The target is a YraN family protein from Senegalimassilia, or possibly one domain of it. The site combines a helix, a neighbouring strand and nearby loops, and the binder is a nanobody.

Target sequence: MVGIDTQHEAEGIAARFLTRHGYEIIARRWRCPSGTADIIARDSEELVFAGVAASRKAHPAARPVDSEKRARLESVAAAFTSRYDAECIPFRFDVVSVVIYDGSDRAMIRHHINALG

Starting nanobody: EVQLVESGGGLVQPGGSLRLSCAASGFTFSSYDMAWFRQAPGKEREFVAESSTSGKTKYGASVVGRFTMSRDDSKNTVYLQMNSLRAEDTAVYYCAAGETEGGILELLYWGQGTLVTVSS

A model of the two together, with the target as the first chain:
Amino acid sequence: MVGIDTQHEAEGIAARFLTRHGYEIIARRWRCPSGTADIIARDSEELVFAGVAASRKAHPAARPVDSEKRARLESVAAAFTSRYDAECIPFRFDVVSVVIYDGSDRAMIRHHINALG
Amino acid sequence: EVQLVESGGGLVQPGGSLRLSCAASGFTFSSYDMAWFRQAPGKEREFVAESSTSGKTKYGASVVGRFTMSRDDSKNTVYLQMNSLRAEDTAVYYCAAGETEGGILELLYWGQGTLVTVSS
């Protein structure tokens, strides 16, 4: 578990990364009773709920998400789409892994499209 | 498609030298900062060297004075000359390419790595 400052720094890196790669950032740290979406973005015609996995240790790949965590993420997506009248818009879950090195001077970024299925 | 392919790894004795290469394709090579990282078994990936688009080089404290990074834009290739090798330099060496944004080098592309073993 990384500290909140490391998580927020990684979220900023991820959002800028997605913007540079053609995504429109719709919301950050969007909260509802069932949880928080780190980044909500749009990839042409699809909503993207991107979780940011921050670390100061190398990660070889995105970690599996258990069924309970997946259910929470699906509930967050449902809350967002209901609140903003977007139920007919397809969505997916991505992970952006950010590893921060050398006192935040360097970061590794990996984007795992459709990482939760 | 962006590709970074490292080569030149192998077995070498302490005090020896080795030169790693990383061939890049799929992006405008001169527009990206290039870096070498390494990861020893059971340890975190650590910074080794960086060559910025401005021509500046930087080195990790554990390798400064022993390793030299260079780039050849005509061949889309970066090199890491490793001298005075020590057992502690045993690691998988990774080439990476990125852009500096907000004072942070953001490493977007990584190679598969090349193994360097320094052993008697």

Numbering runs sequentially along each chain, without an antibody scheme. All structures and binding effects here come from computation, not measurement.

At the start, the nanobody's CDR3 pairs backbone to backbone with target Asp105, Ala107 and Ile109, and reaches the helix at Ile13, Phe17 and Arg20. Its framework residues Phe37 and Phe47 lie against target Arg106, which also forms a salt bridge with Glu50 in CDR2. Each candidate is built on the incumbent, the best design so far.

## L105V

In CDR3, Leu105 makes backbone hydrogen bonds with target Asp105 and Ala107 and rests against Arg106. Would L105V improve predicted binding?

No, it is a setback, with no reliable bound pose. Valine is shorter and branches right beside the backbone, which may suit this spot poorly.

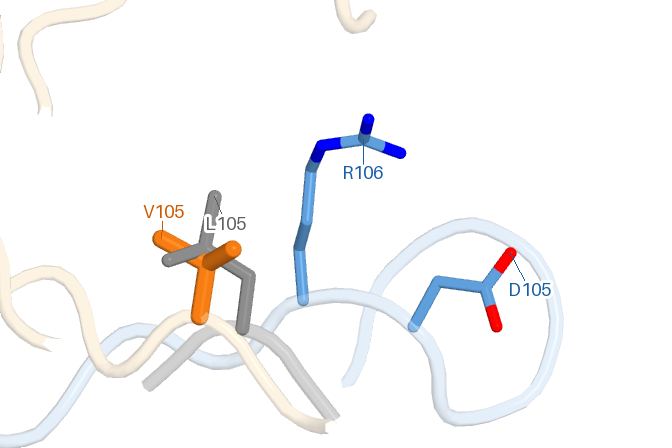
L105V near target Asp105 and Arg106, with the old side chain gray, the new one orange and target residues blue. Dashes in these pictures mark polar contacts in a single prediction; a bond that most other predictions lack is treated as absent in the text.

## E99W

Glu99, also in CDR3, forms a salt bridge with target Arg20. How would you describe the predicted impact of E99W?

Negative, most likely. The nanobody can no longer be placed with confidence. Tryptophan removes the charge and adds a large ring, and either could be responsible.

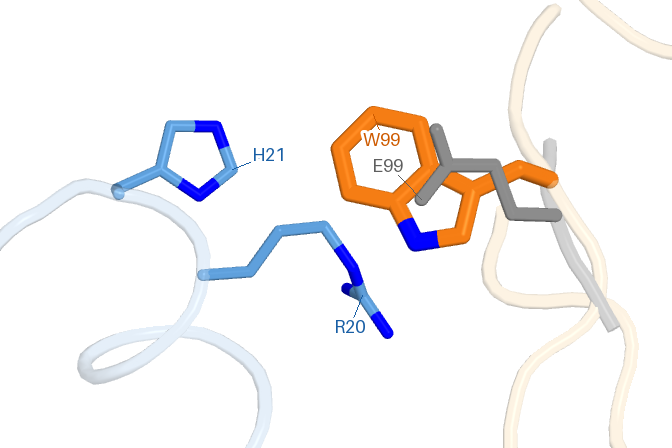
E99W beside target Arg20 and His21.

## E101P + I104V + L108K

The binder's Glu101 grazes target Arg16 and Arg20, Ile104 contacts Ile13, Asp105 and Arg106, and Leu108 leans on Phe17. With E101P + I104V + L108K, which way would predicted binding move?

Sharply downward, and no convincing pose remains. Proline constrains the loop, valine trims a contact and lysine puts charge by an aromatic ring, but their effects cannot be separated.

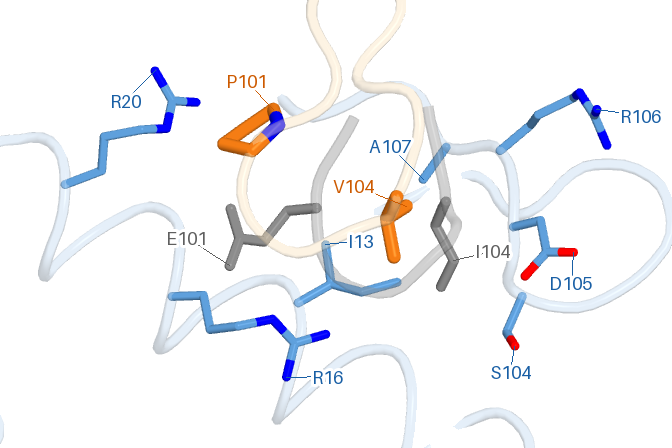
I104V and E101P with target residues including Ile13, Arg16, Arg20 and Arg106.

## T100K + E101D + E106I

The binder's Thr100 has no steady contact, Glu101 skims target Arg16 and Arg20, and Glu106 bridges to Arg20 while touching Ile109. Would predicted binding stay the same with T100K + E101D + E106I?

No, it increases, and this candidate becomes the incumbent. Asp101 forms a salt bridge and a backbone hydrogen bond with target Arg16 and lies against Arg20. Ile106 gives up the old salt bridge but keeps the Ile109 contact, while Lys100 only brushes Arg20. The binder's Leu107 also reaches target Tyr101.

A shorter acid may fit the arginines better, and isoleucine is a natural neighbour for Ile109, though no single substitution can claim the gain.

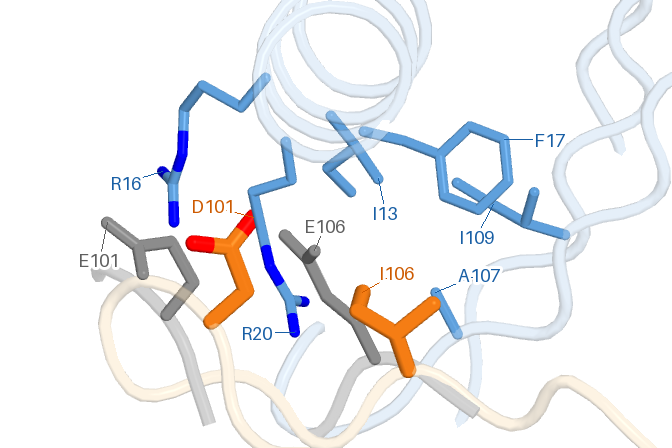
E106I and E101D with target residues including Arg16, Phe17, Arg20 and Ile109.

## L105Y

The binder's Leu105 still pairs with the backbone of target Asp105 and Ala107 and touches Arg106. If L105Y were made, would predicted binding suffer?

Yes, badly, and the model finds no dependable pose. The ring may be too bulky where the two backbones meet.

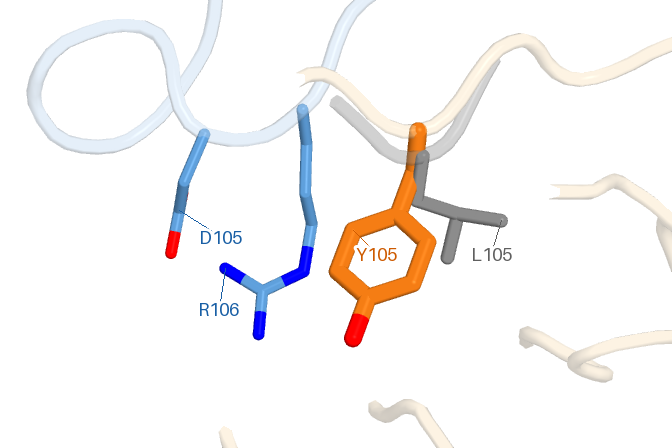
L105Y next to target Asp105 and Arg106.

## G103Y + L105I + L107M

The binder's Gly103 hardly touches target Asp105, and Leu105 has its backbone pairing and Arg106 contact. Leu107 hydrogen-bonds to the backbone of target Ala107 and Ile109 and contacts Tyr101 and Ala107. How would G103Y + L105I + L107M fare?

Far worse than the incumbent, by prediction, with the pose left uncertain. Isoleucine branches beside the backbone as valine does, which makes it a suspect, but either other substitution could contribute.

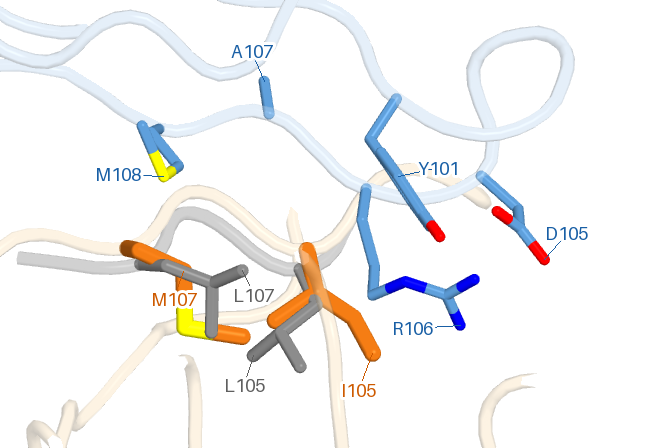
L107M and L105I with target Tyr101 and residues Asp105 through Met108.

## L108I

Leu108, late in CDR3, sits against Phe17 on the target helix. Would L108I improve predicted binding?

Yes, by a large margin, giving a new incumbent. Ile108 keeps the Phe17 contact, and the binder's Glu99 gains a hydrogen bond to target His21. Binder residues Phe47, Leu105 and Leu107 lose their packing against target Asp102, Arg106 and Tyr101, respectively.

The different branching may seat the loop better on the helix, although the contacts alone do not explain so large a gain.

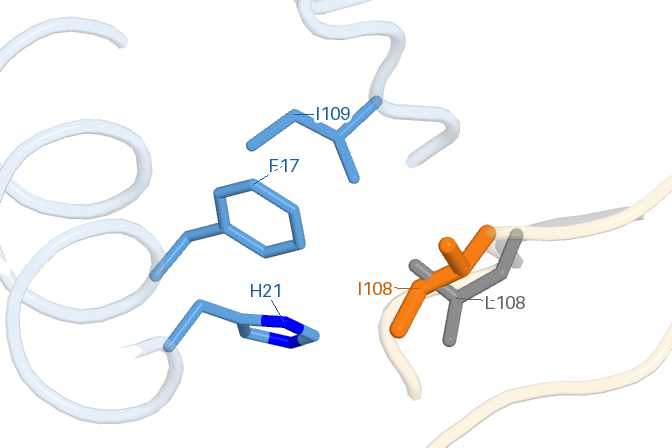
L108I with target Phe17, His21 and Ile109.

## I106Y + L107F + I108K

The binder's Ile106 contacts target Ile109, Leu107 pairs with the backbone of Ala107 and Ile109, and Ile108 meets Phe17. What is the predicted impact of I106Y + L107F + I108K?

Strongly negative, with no trustworthy pose. Two new rings may crowd the strand, and lysine is an unpromising partner for Phe17. Lysine at 108 has now appeared in two unfavorable candidates, though never alone.

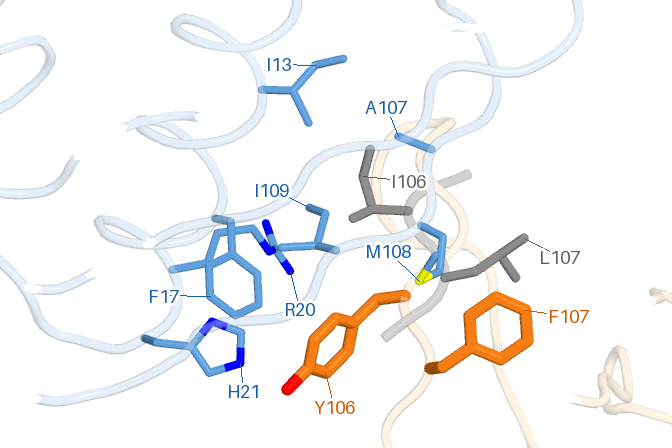
I106Y and L107F with target residues including Ile13, Phe17, Ala107 and Ile109.

## E99A + I106R + L107Y

The binder's Glu99 now engages both target Arg20 and His21, while Ile106 touches Ile109 and Leu107 pairs with the strand. Where would E99A + I106R + L107Y take predicted binding?

Steeply downward, without a credible pose. Alanine cannot make glutamate's polar contacts, arginine brings positive charge near target Arg20, and tyrosine adds bulk. Any of these could matter.

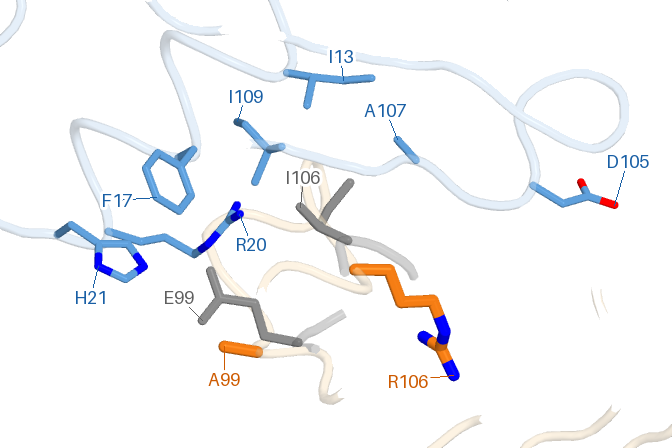
E99A and I106R laid onto the earlier design's pose, with target residues including Arg20, His21 and Ile109.

## S31N

Ser31 lies in CDR1 and makes no lasting target contact. If S31N were the only difference, would predicted binding remain the same?

Yes, about the same, and the incumbent stays. Asn31 makes no steady contact either, which probably explains the indifference.

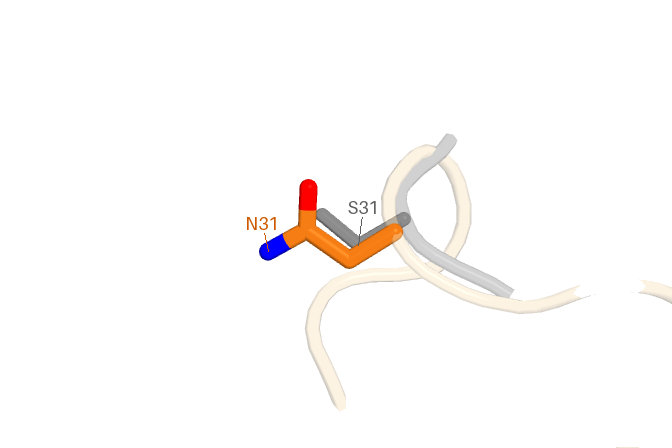
S31N, with no target residue close enough to be drawn.

## L105N

In this incumbent, Leu105 holds target Asp105 and Ala107 through backbone hydrogen bonds. Would predicted binding suffer with L105N?

Yes, it would. Asn105 preserves the pairing, but the binder's Glu44 loses a hydrogen bond to the backbone of target Ala58, and Asp101 stops packing against Arg20. Asparagine's leucine-like shape may keep the pose intact while its polarity suits the position less well.

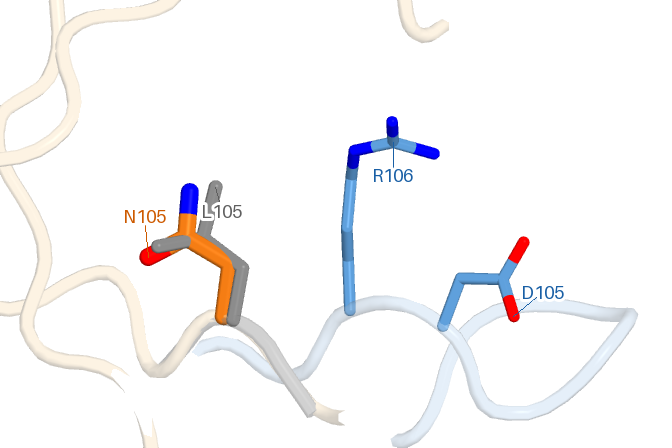
L105N alongside target Asp105 and Arg106.

## I106P

The binder's Ile106 lies against target Ile109, between two residues that pair with the strand. How would I106P fare against the incumbent?

It is predicted to be much worse, and no clear pose emerges. Proline's ring restricts the backbone and probably distorts the pairing on either side.

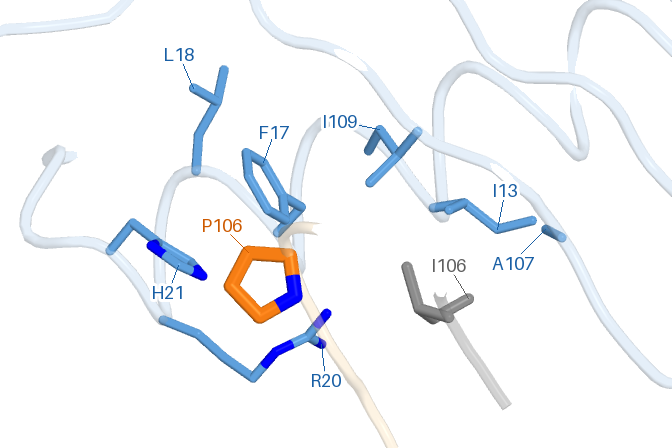
I106P laid onto the earlier design's pose, with target residues including Ile13, Phe17 and Ile109.

## D101Y

The binder's Asp101 now nestles against target Arg16 and Arg20, forming salt bridges with both. Would D101Y improve predicted binding?

No, it is a major setback. Tyrosine contacts both arginines and Phe17, while binder Leu105 regains target Arg106 and Ile106 reaches Ile13. However, both salt bridges disappear, as does Glu99's hydrogen bond to target His21. The extra packing apparently cannot replace those polar contacts.

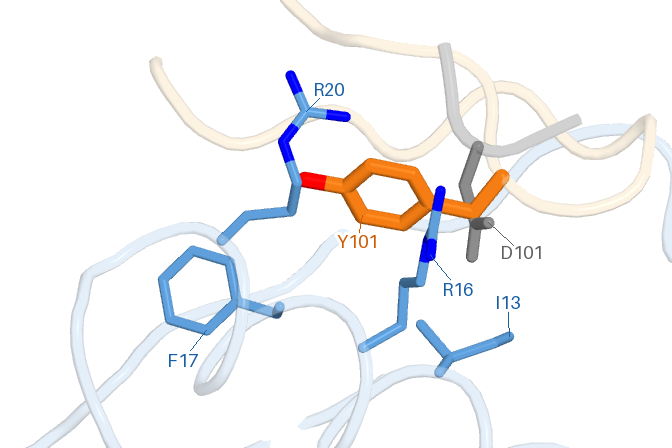
D101Y with target Ile13, Arg16, Phe17 and Arg20.

## L105Y in a new setting

Since L108I, the binder's Leu105 pairs with target Asp105 and Ala107 without leaning on Arg106. What is the predicted impact of L105Y now?

Strongly negative again, with no settled pose. This suggests that the trouble lies in accommodating the ring, beyond any loss of leucine's Arg106 contact.

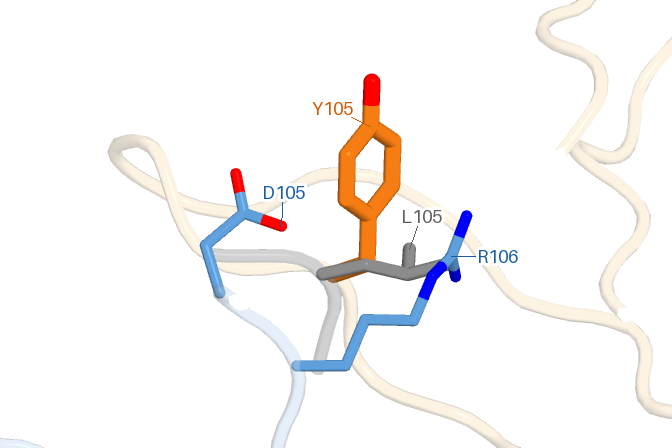
L105Y shown with target Asp105 and Arg106.

## L105D + I106G + I108T

The binder's Leu105 pairs with the target backbone, Ile106 touches Ile109, and Ile108 touches Phe17. Which way would L105D + I106G + I108T move predicted binding?

Far downward, leaving the pose unresolved. Three hydrophobic side chains go at once, an acid arrives near target Asp105, and glycine loosens the backbone. The blame cannot be apportioned.

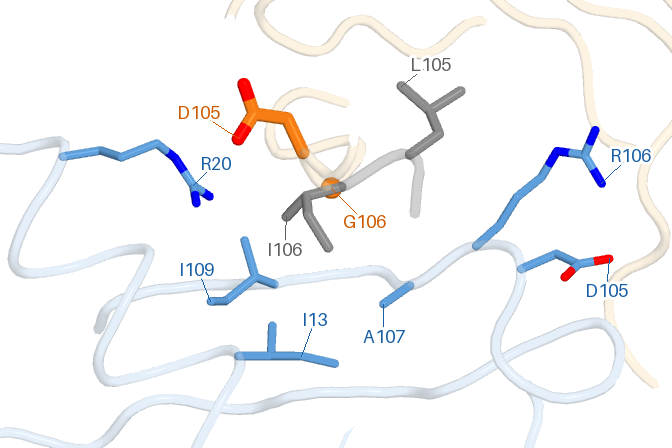
L105D and I106G laid onto the earlier design's pose, with target residues including Asp105, Arg106 and Ile109.

## G103S

Gly103 in CDR3 makes only glancing contact with target Asp105. Would predicted binding remain the same with G103S?

No, it increases, and this candidate takes over as incumbent. Ser103 touches Asp105 just as lightly, so the contacts offer no explanation. Serine might steady the loop by being less flexible than glycine.

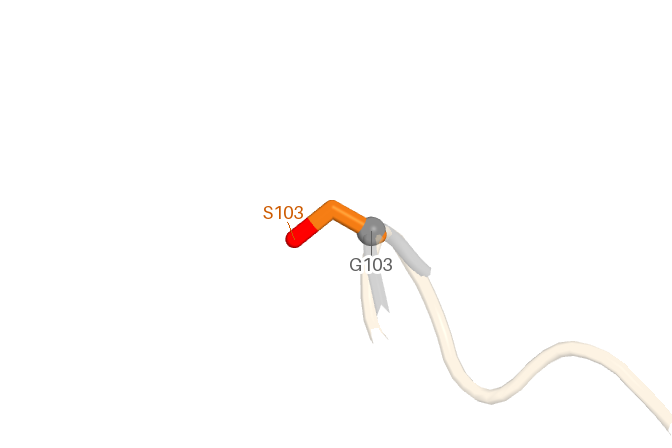
G103S, with no target residue near enough to be drawn.

## What this target wants

The best design carries T100K + E101D + G103S + E106I + L108I. Its modelled interface is confident, and it is predicted to bind far better than the starting nanobody.

Final nanobody: EVQLVESGGGLVQPGGSLRLSCAASGFTFSSYDMAWFRQAPGKEREFVAESSTSGKTKYGASVVGRFTMSRDDSKNTVYLQMNSLRAEDTAVYYCAAGEKDGSILILIYWGQGTLVTVSS

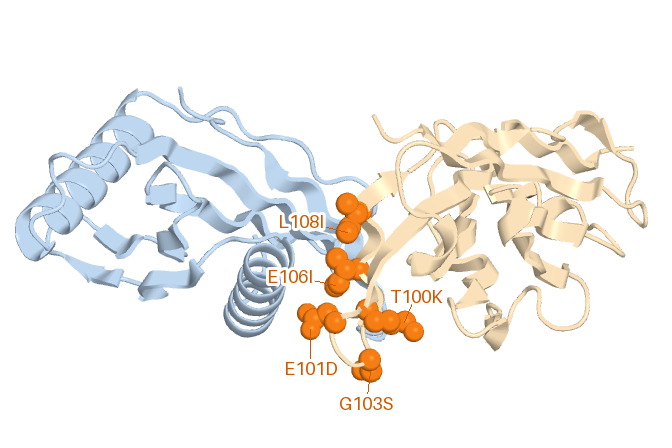
The whole final complex, with the target pale blue, the binder pale orange and side chains that differ from the start as orange spheres.

The predictions favor a CDR3 that pairs with the target strand through the backbone of binder residues 105 and 107, flanked by aliphatic side chains. Leucine is preferred at 105, isoleucine at 106 meets target Ile109, and isoleucine clearly outdoes leucine at 108, against Phe17. Leu107 and Ile104 are retained, though their replacements were only tried in combinations.

Facing the helix, the predictions favor acids: binder Glu99 for target Arg20 and His21, and Asp101 for Arg16 and Arg20. Serine is preferred to glycine at 103. The binder's Phe37, Phe47 and Glu50 around target Arg106, Glu44 and Arg45 by the Lys57–Ala58 loop, and Trp110 on Met108 complete the interface, but were never varied.

The modelled results argue against aromatic rings in place of the acids at 99 and 101, against valine, asparagine or tyrosine at 105, and against proline at 106. Lysine at 108 and rings at 107 also look unfavorable, on the weaker evidence of combined substitutions.